Designing an antibody Fv against an HTH-type transcriptional regulator from the TACK group

Target sequence: MQSQSSIEEGKNIKKPQKAGIFEENGVLYVNGDEYIIRVTSALANSTRLFILKYIKEHESDVGEIADLIKQSKANASAQIKKLEEAGLIRTTYKPGQRGVKKITVSNVKQIVINLE

Starting heavy and light variable domains: VH: QVQLQQSGPGLVKPSQTLSLTCGISGDSGGKDYILLNWLRQSPSRGLEWLGRTLISDKVYNDYAVSMKSRITINPDTSRNQFSLQLNSVTPEDTAVYYCARASFEETDDAQYYFDVWGRGTLVTVSS VL: QSVLTQPPSASGTPGQRVTISCSGSSSNIGDRDVNWYQQVPGKPPKLLIYYSSNRPSGVSDRFSGSKSGTSASLAISGLQSEDEADYYCEALDSSIKEYVFGGGTKLTVL

Computed backbone of the complex, before any changes:
Amino acid sequence: MQSQSSIEEGKNIKKPQKAGIFEENGVLYVNGDEYIIRVTSALANSTRLFILKYIKEHESDVGEIADLIKQSKANASAQIKKLEEAGLIRTTYKPGQRGVKKITVSNVKQIVINLE
Amino acid sequence: QVQLQQSGPGLVKPSQTLSLTCGISGDSGGKDYILLNWLRQSPSRGLEWLGRTLISDKVYNDYAVSMKSRITINPDTSRNQFSLQLNSVTPEDTAVYYCARASFEETDDAQYYFDVWGRGTLVTVSS
Amino acid sequence: QSVLTQPPSASGTPGQRVTISCSGSSSNIGDRDVNWYQQVPGKPPKLLIYYSSNRPSGVSDRFSGSKSGTSASLAISGLQSEDEADYYCEALDSSIKEYVFGGGTKLTVL
């Protein structure tokens, strides 16, 4: 066997990589057609791309995102959900002024799509 | 269903440190946070909130103003436990101590409510 | 002295409607919701009403909550002997950022 790192020669059946979306050290690895479509679809929108770039520099709640994109909180929440389902952002919780706040964060610096 | 299991000694001498542990078991319903509180109850003071820990991507601790010079809450996520230490106790610290999980509806800056309680631990401070 | 004020006792006969009041201030009940807890002697408190008027699953619809201004009220309709317990109100006080409780109301049935 040679292996060329992960790829397609050397033998008649290749060991498949695990399908999914995986994050490690700021790199998002995307394997499998379903997941590639999910991630690329999430990015194929100028508003969501803008939100993603903003969140990388500013932890933000849904209200701040709604103000940023000049849309309702419901619209902002829907955009955030699509980014979250793609693994591009995540939500977390911290103390607020009146209770507990839900905020969005992203550590993703690079996306690697494996077409294999 | 989440369950809370308390342990710790029931008798502590004045000026010593009270230490209690609360274990967490059961299905949390897939939530990506844990919001845990310590409270106490005595005949003279009723129910008192002592402090909380919010465990999410970071750990956030907050304590009642009257307690914050003496109290520490220590989460141990690897063992699904959290503990209470109360330093320099006096007989006025005699109470039933409760750990409790809190929940909130995910709206803006949400107030929470204590929906799961431990069975309580009576701690007597006496020489 | 409790931050939230409750009558120390209340009573009623089976079948009656009983209300338990909880008085606070603009920094707690006036600005926040109220939660209610039932405590049977020898047991920990149990959540009865949250966010002023919501019942968790498993709590009878005989229990209802409301608030107006800086006061809240717990109502128990169709009073039953097993309702005999202590009842506590609770709210977040936004000025000190602490959760505060009433002193409790001991409900006696008959």

The site centers on target R90 to V105, where two strands flank a loop containing Q97, R98 and G99, with E59 and V62 nearby. Binder residues are marked heavy or light and numbered sequentially along each chain; unmarked residues are the target's. All structures and binding changes here come from computational prediction, with nothing measured in the lab. Each design edits the running best, initially the starting Fv, and is compared with it.

1. What do heavy D32P, heavy D57T and light L92A do together? The design ranks worse. Heavy D57 in CDR-H2 has a salt bridge to R90 and hydrogen bonds to T92, light L92 rests against R98, and heavy D32 only grazes the target. Removing charge and nonpolar surface may matter, but the new complex is too uncertain to interpret.

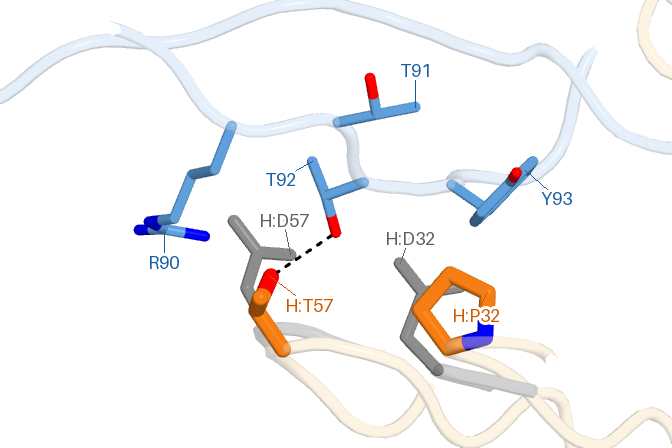
Heavy D57T and D32P near target R90, T91, T92 and Y93, with old side chains gray, new ones orange and target residues blue. The close-ups each come from a single predicted structure, whose polar contacts are dashed; the text counts only contacts that most of the models share.

2. How do heavy S56E, D57Y, D109V and Y112V fare? Predicted affinity falls sharply. All replace interface residues: heavy S56 and D57 hydrogen-bond to the strand at T92, heavy D109 to the Q97–G99 backbone, and heavy Y112 lies against V100. No reliable pose emerges, and no single edit can be blamed.

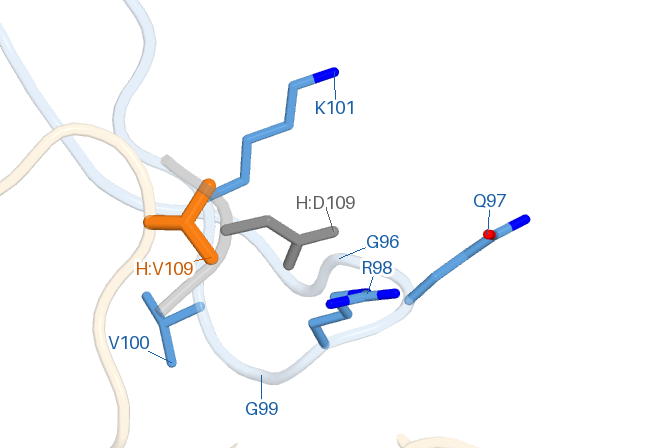
Heavy D109V beside target G96 to K101.

3. What follows from heavy E106I alone? It underperforms in silico. This CDR-H3 glutamate hydrogen-bonds to Y93 and pairs with K102. Isoleucine can do neither, but without a trustworthy pose, it is unclear whether lost contacts or its branched shape are responsible.

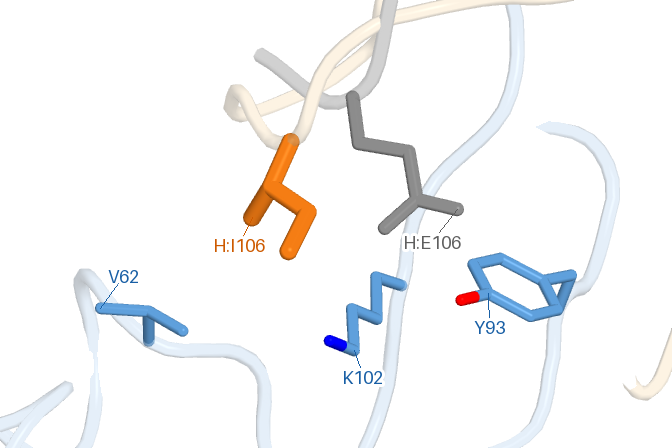
Heavy E106I with target V62, Y93 and K102.

4. How do heavy S56I, heavy D57S and light R32D compare? They are predicted to diminish binding. The light edit removes a positive charge near R98, while the heavy edits remove the hydroxyl and carboxylate facing R90–Y93. Those losses may outweigh any relief of repulsion, though the binder's placement is unresolved.

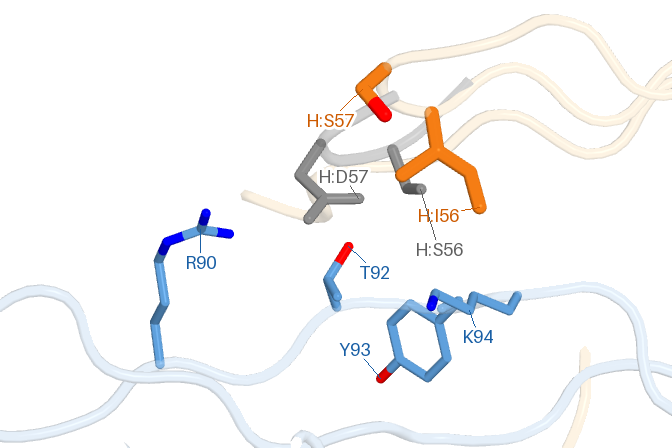
Heavy S56I and D57S near target R90, T92, Y93 and K94.

5. What happens with heavy D32N, F104W, T107S and Q111E? The design outperforms the start in silico and becomes the running best. Heavy N32 gains a hydrogen bond to T92. Heavy W104 keeps phenylalanine's contacts with Y93 and V100 and adds a hydrogen bond to Y93. Heavy E111 replaces a marginal contact with a salt bridge and backbone hydrogen bond to R98, whose positive charge suits an acid. Heavy S107 contributes little directly, while neighboring heavy D108 gains a backbone bond to K102. The edits share the credit.

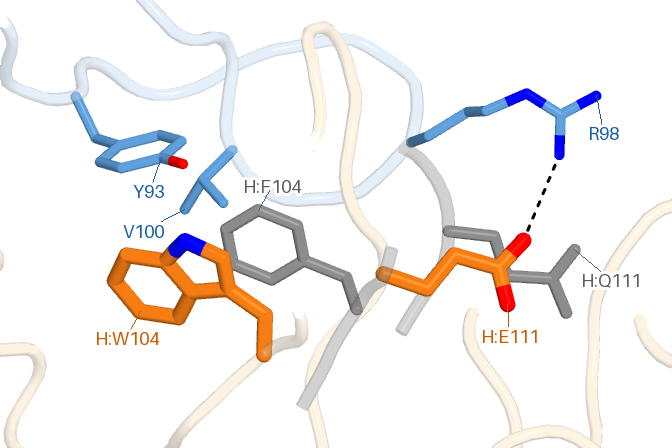
Heavy F104W and Q111E with target Y93, R98 and V100.

6. What is the effect of heavy Y60N? It is inferior by the score. The CDR-H2 tyrosine covers K94 and P95, whereas asparagine reaches only P95, and the bond from heavy N32 to T92 disappears. A broad ring probably suits the proline and lysine's hydrocarbon stem better.

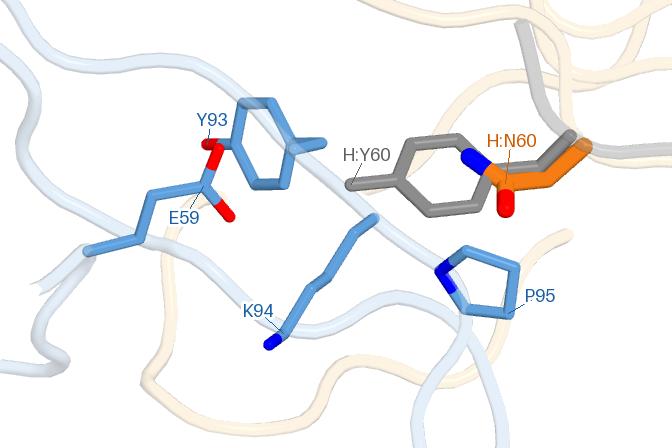
Heavy Y60N near target E59, Y93, K94 and P95.

7. Where do heavy Y33F, L54M, Y60F and S107R leave the design? It ranks worse. Heavy F33 loses tyrosine's contacts with T92 and Y93, heavy M54 spreads onto Y93 and V100, heavy F60 stays on K94 and P95, and heavy R107 scarcely reaches the target. Hydrogen bonds from heavy N32, W104 and D108 vanish, which the added packing apparently cannot offset.

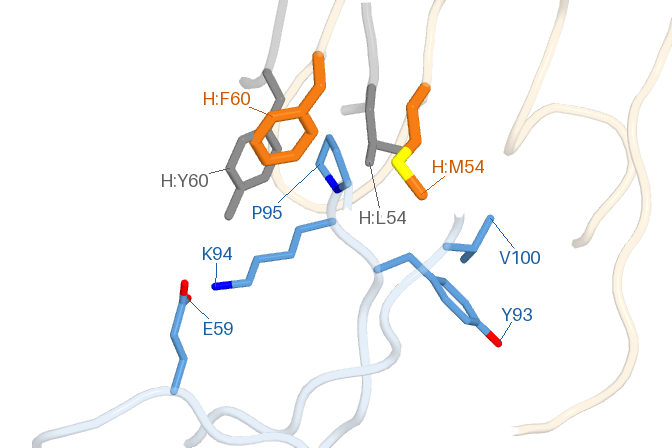
Heavy L54M and Y60F with target E59, Y93, K94, P95 and V100.

8. What comes of heavy N32D, W104F and S107D with light R32N? Predicted affinity falls. Heavy D32 gives up the bond to T92 and sits near the like-charged E84, heavy F104 loses the bond to Y93, and heavy D107 just brushes V62. Light N32 hydrogen-bonds to R98 instead of Q97. The reversions may drive the decline, but neither is isolated.

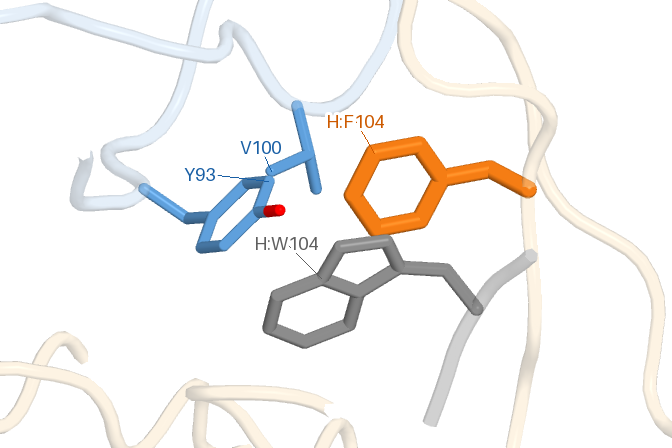
Heavy W104F beside target Y93 and V100.

9. How does light R32F fare by itself? It is predicted to boost binding and is carried forward. The CDR-L1 arginine hydrogen-bonds to the Q97 backbone but presses a positive charge against R98. Phenylalanine forfeits that bond and keeps the packing, probably gaining by offering R98 an uncharged aromatic face.

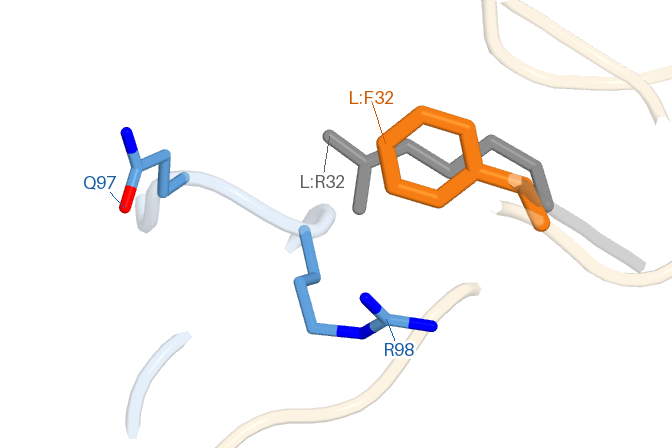
Light R32F with target Q97 and R98.

10. What do heavy S56I, Y60F and S107R bring? The design ranks far worse. Heavy I56 touches Y93 but loses serine's hydrogen bond to its backbone, and heavy N32 lets go of T92. Heavy F60 keeps the ring contacts and heavy R107 stays peripheral. Losing the serine is a plausible cause, though the edits are not separated.

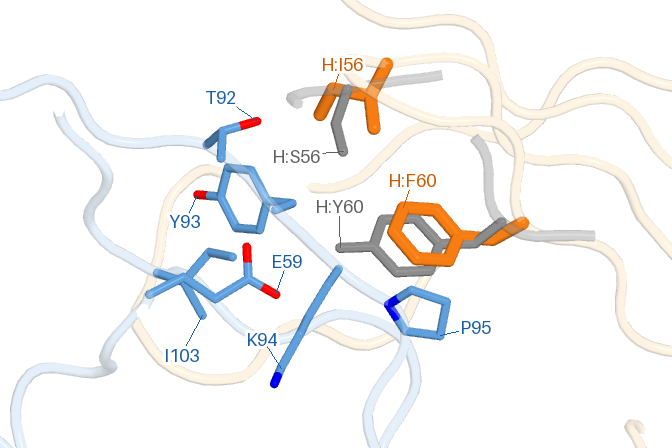
Heavy Y60F and S56I near target E59, T92 to P95 and I103.

11. What does heavy E106P change? The score stays about level, and the running best stands. Proline merely grazes Y93, the salt bridge to K102 goes, and so does that of heavy D109 to K101. Glutamate thus seems dispensable here; the contacts do not explain why proline is tolerated when isoleucine, on the starting design, is not.

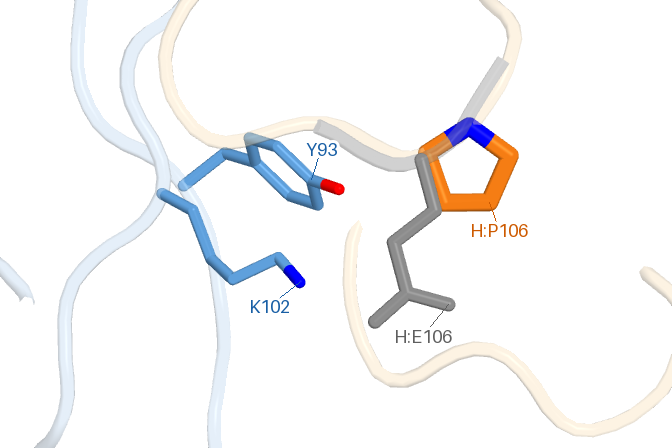
Heavy E106P beside target Y93 and K102.

12. What happens when heavy L36I, D57N and E106P are combined? The design is superior by the score and becomes the running best. Heavy D57 pairs with R90 but lies near the acidic E59. Neutral asparagine gives up the salt bridge, hydrogen-bonds to E59 and nestles against T92 and V105. Heavy 36 makes no steady contact either way, and heavy P106, neutral on its own, again only skims Y93. Heavy D57N is therefore the likeliest contributor, though never tested alone.

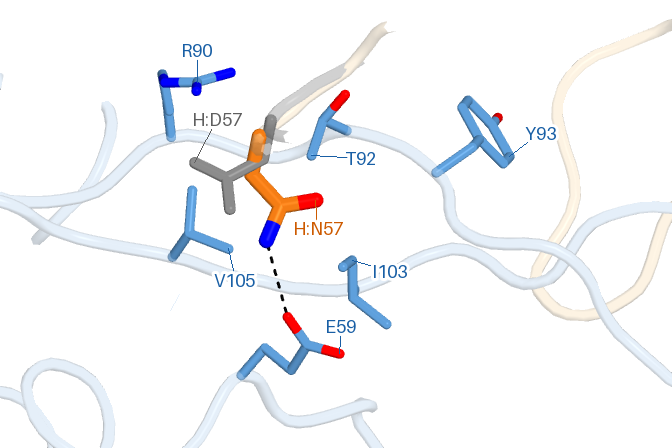
Heavy D57N among target E59, R90, T92, Y93, I103 and V105.

13. How do heavy R52N, heavy Y112L and light D31T perform? Predicted affinity is essentially unchanged, and the edits are not kept. Heavy 52 loses only faint contacts, heavy L112 covers G99 and V100 as tyrosine does, and light T31 retains a backbone bond to R98 that needs no particular side chain.

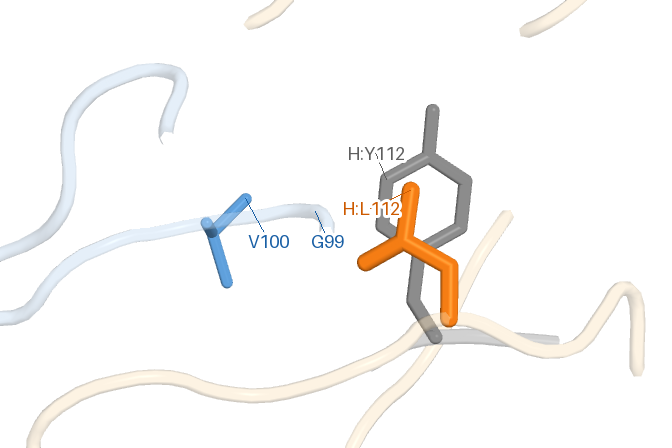
Heavy Y112L with target G99 and V100.

14. And heavy Y112L on its own? It ranks about the same, leaving the running best in place. Leucine preserves the contacts with G99 and V100, suggesting that this nonpolar patch does not require an aromatic ring.

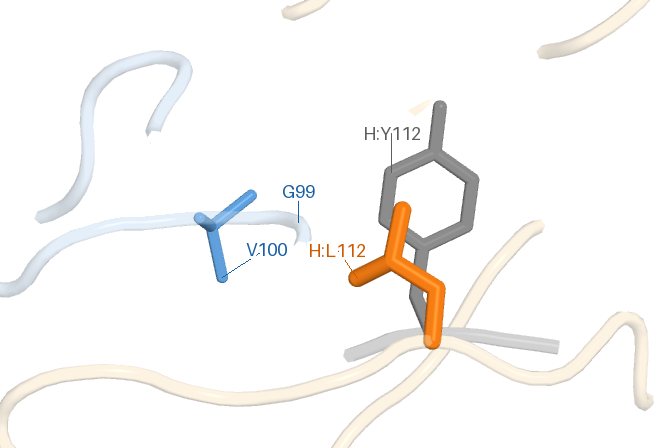
Heavy Y112L beside target G99 and V100.

15. What results from heavy S56L? It underperforms heavily in silico. Serine sits against T92 and hydrogen-bonds to the Y93 backbone; leucine only leans on Y93. Heavy N32, Y33 and L54 also lose contacts, despite gains in CDR-H3. Every larger replacement tried here appears in a poorer design, suggesting that this spot needs a small hydrogen-bonding side chain.

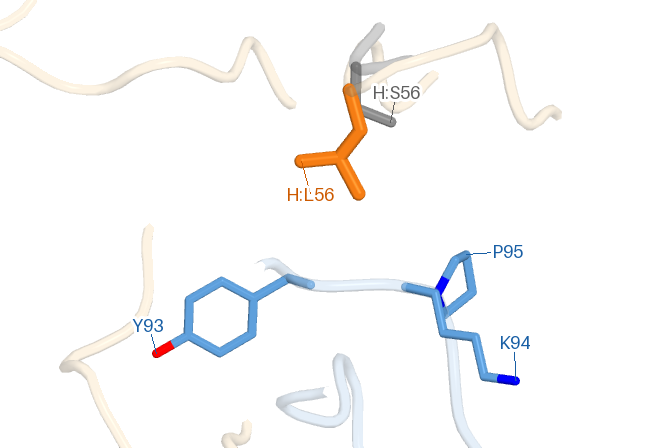
Heavy S56L near target Y93, K94 and P95, with the old binder laid onto the new pose.

16. What does heavy L54R do? It is predicted to diminish binding greatly. Leucine lies against K94 and P95. Arginine would bring extra length and a positive charge next to that lysine, a plausible mismatch that remains unconfirmed because no dependable pose is found.

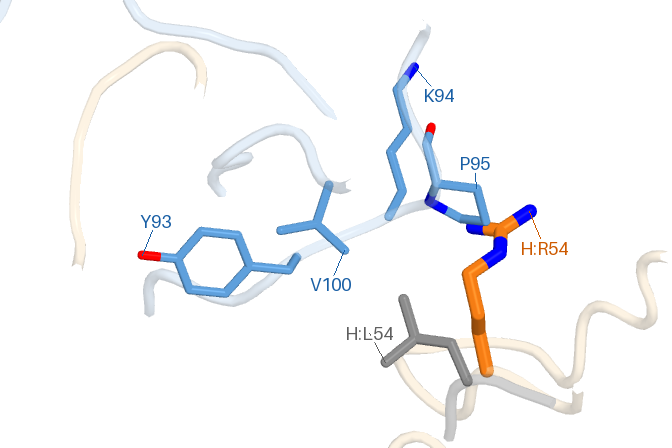
Heavy L54R near target Y93, K94, P95 and V100, with the variant laid onto the earlier design's pose.

17. How do heavy Y60N, heavy D108M and light F32S turn out? The design ranks far worse, and its pose is uncertain. It removes the tyrosine that covers K94 and P95 and now hydrogen-bonds to E59, along with the ring against R98. Heavy D108 bonds to K102 through its backbone, so methionine's effect is harder to infer.

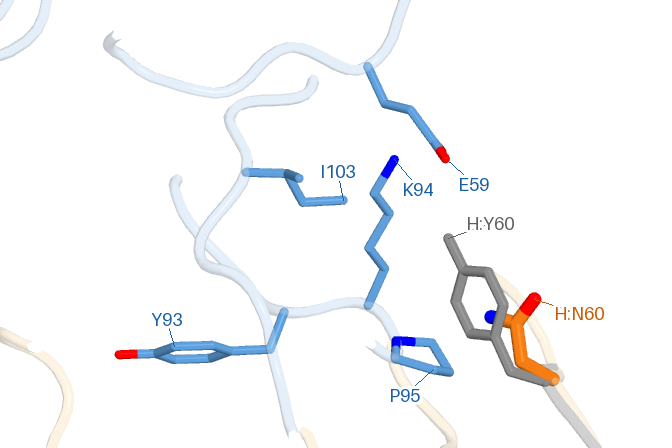
Heavy Y60N near target E59, Y93, K94, P95 and I103, with the variant laid onto the earlier design's pose.

The overall best is design 12, which ranks far better than the start and has a confidently predicted interface. It carries heavy D32N, L36I, D57N, F104W, E106P, T107S and Q111E, plus light R32F.

Its sequence: VH: QVQLQQSGPGLVKPSQTLSLTCGISGDSGGKNYILINWLRQSPSRGLEWLGRTLISNKVYNDYAVSMKSRITINPDTSRNQFSLQLNSVTPEDTAVYYCARASWEPSDDAEYYFDVWGRGTLVTVSS VL: QSVLTQPPSASGTPGQRVTISCSGSSSNIGDFDVNWYQQVPGKPPKLLIYYSSNRPSGVSDRFSGSKSGTSASLAISGLQSEDEADYYCEALDSSIKEYVFGGGTKLTVL

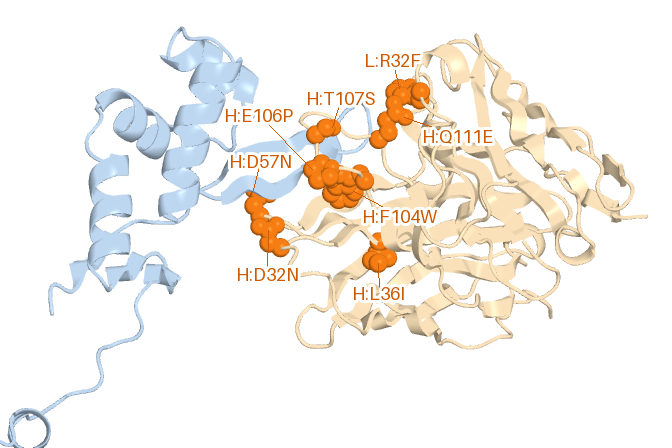
The whole final complex, with the target pale blue, the binder pale orange and side chains that differ from the start as orange spheres.

Along the T91–P95 stretch, the predictions favor a small serine at heavy 56 for the Y93 backbone, leucine at heavy 54 and tyrosine at heavy 60 over K94 and P95, and aromatic residues at heavy 33 and 104 against Y93. Neutral amides at heavy 32 and 57 appear to suit T92 and E59, although that evidence comes from combined edits.

Around R98, they favor an aromatic face at light 32, supported by leucine at light 92 and glutamate at heavy 111. CDR-H3 adds backbone hydrogen bonds from heavy 108 and 110 to K102 and V100, and an acid at heavy 109 for K101. Heavy 112 accepts tyrosine or leucine, and heavy 106 glutamate or proline.

The predictions argue against bulk at heavy 56, arginine at heavy 54 or light 32, isoleucine at heavy 106, and removing the ring at heavy 60.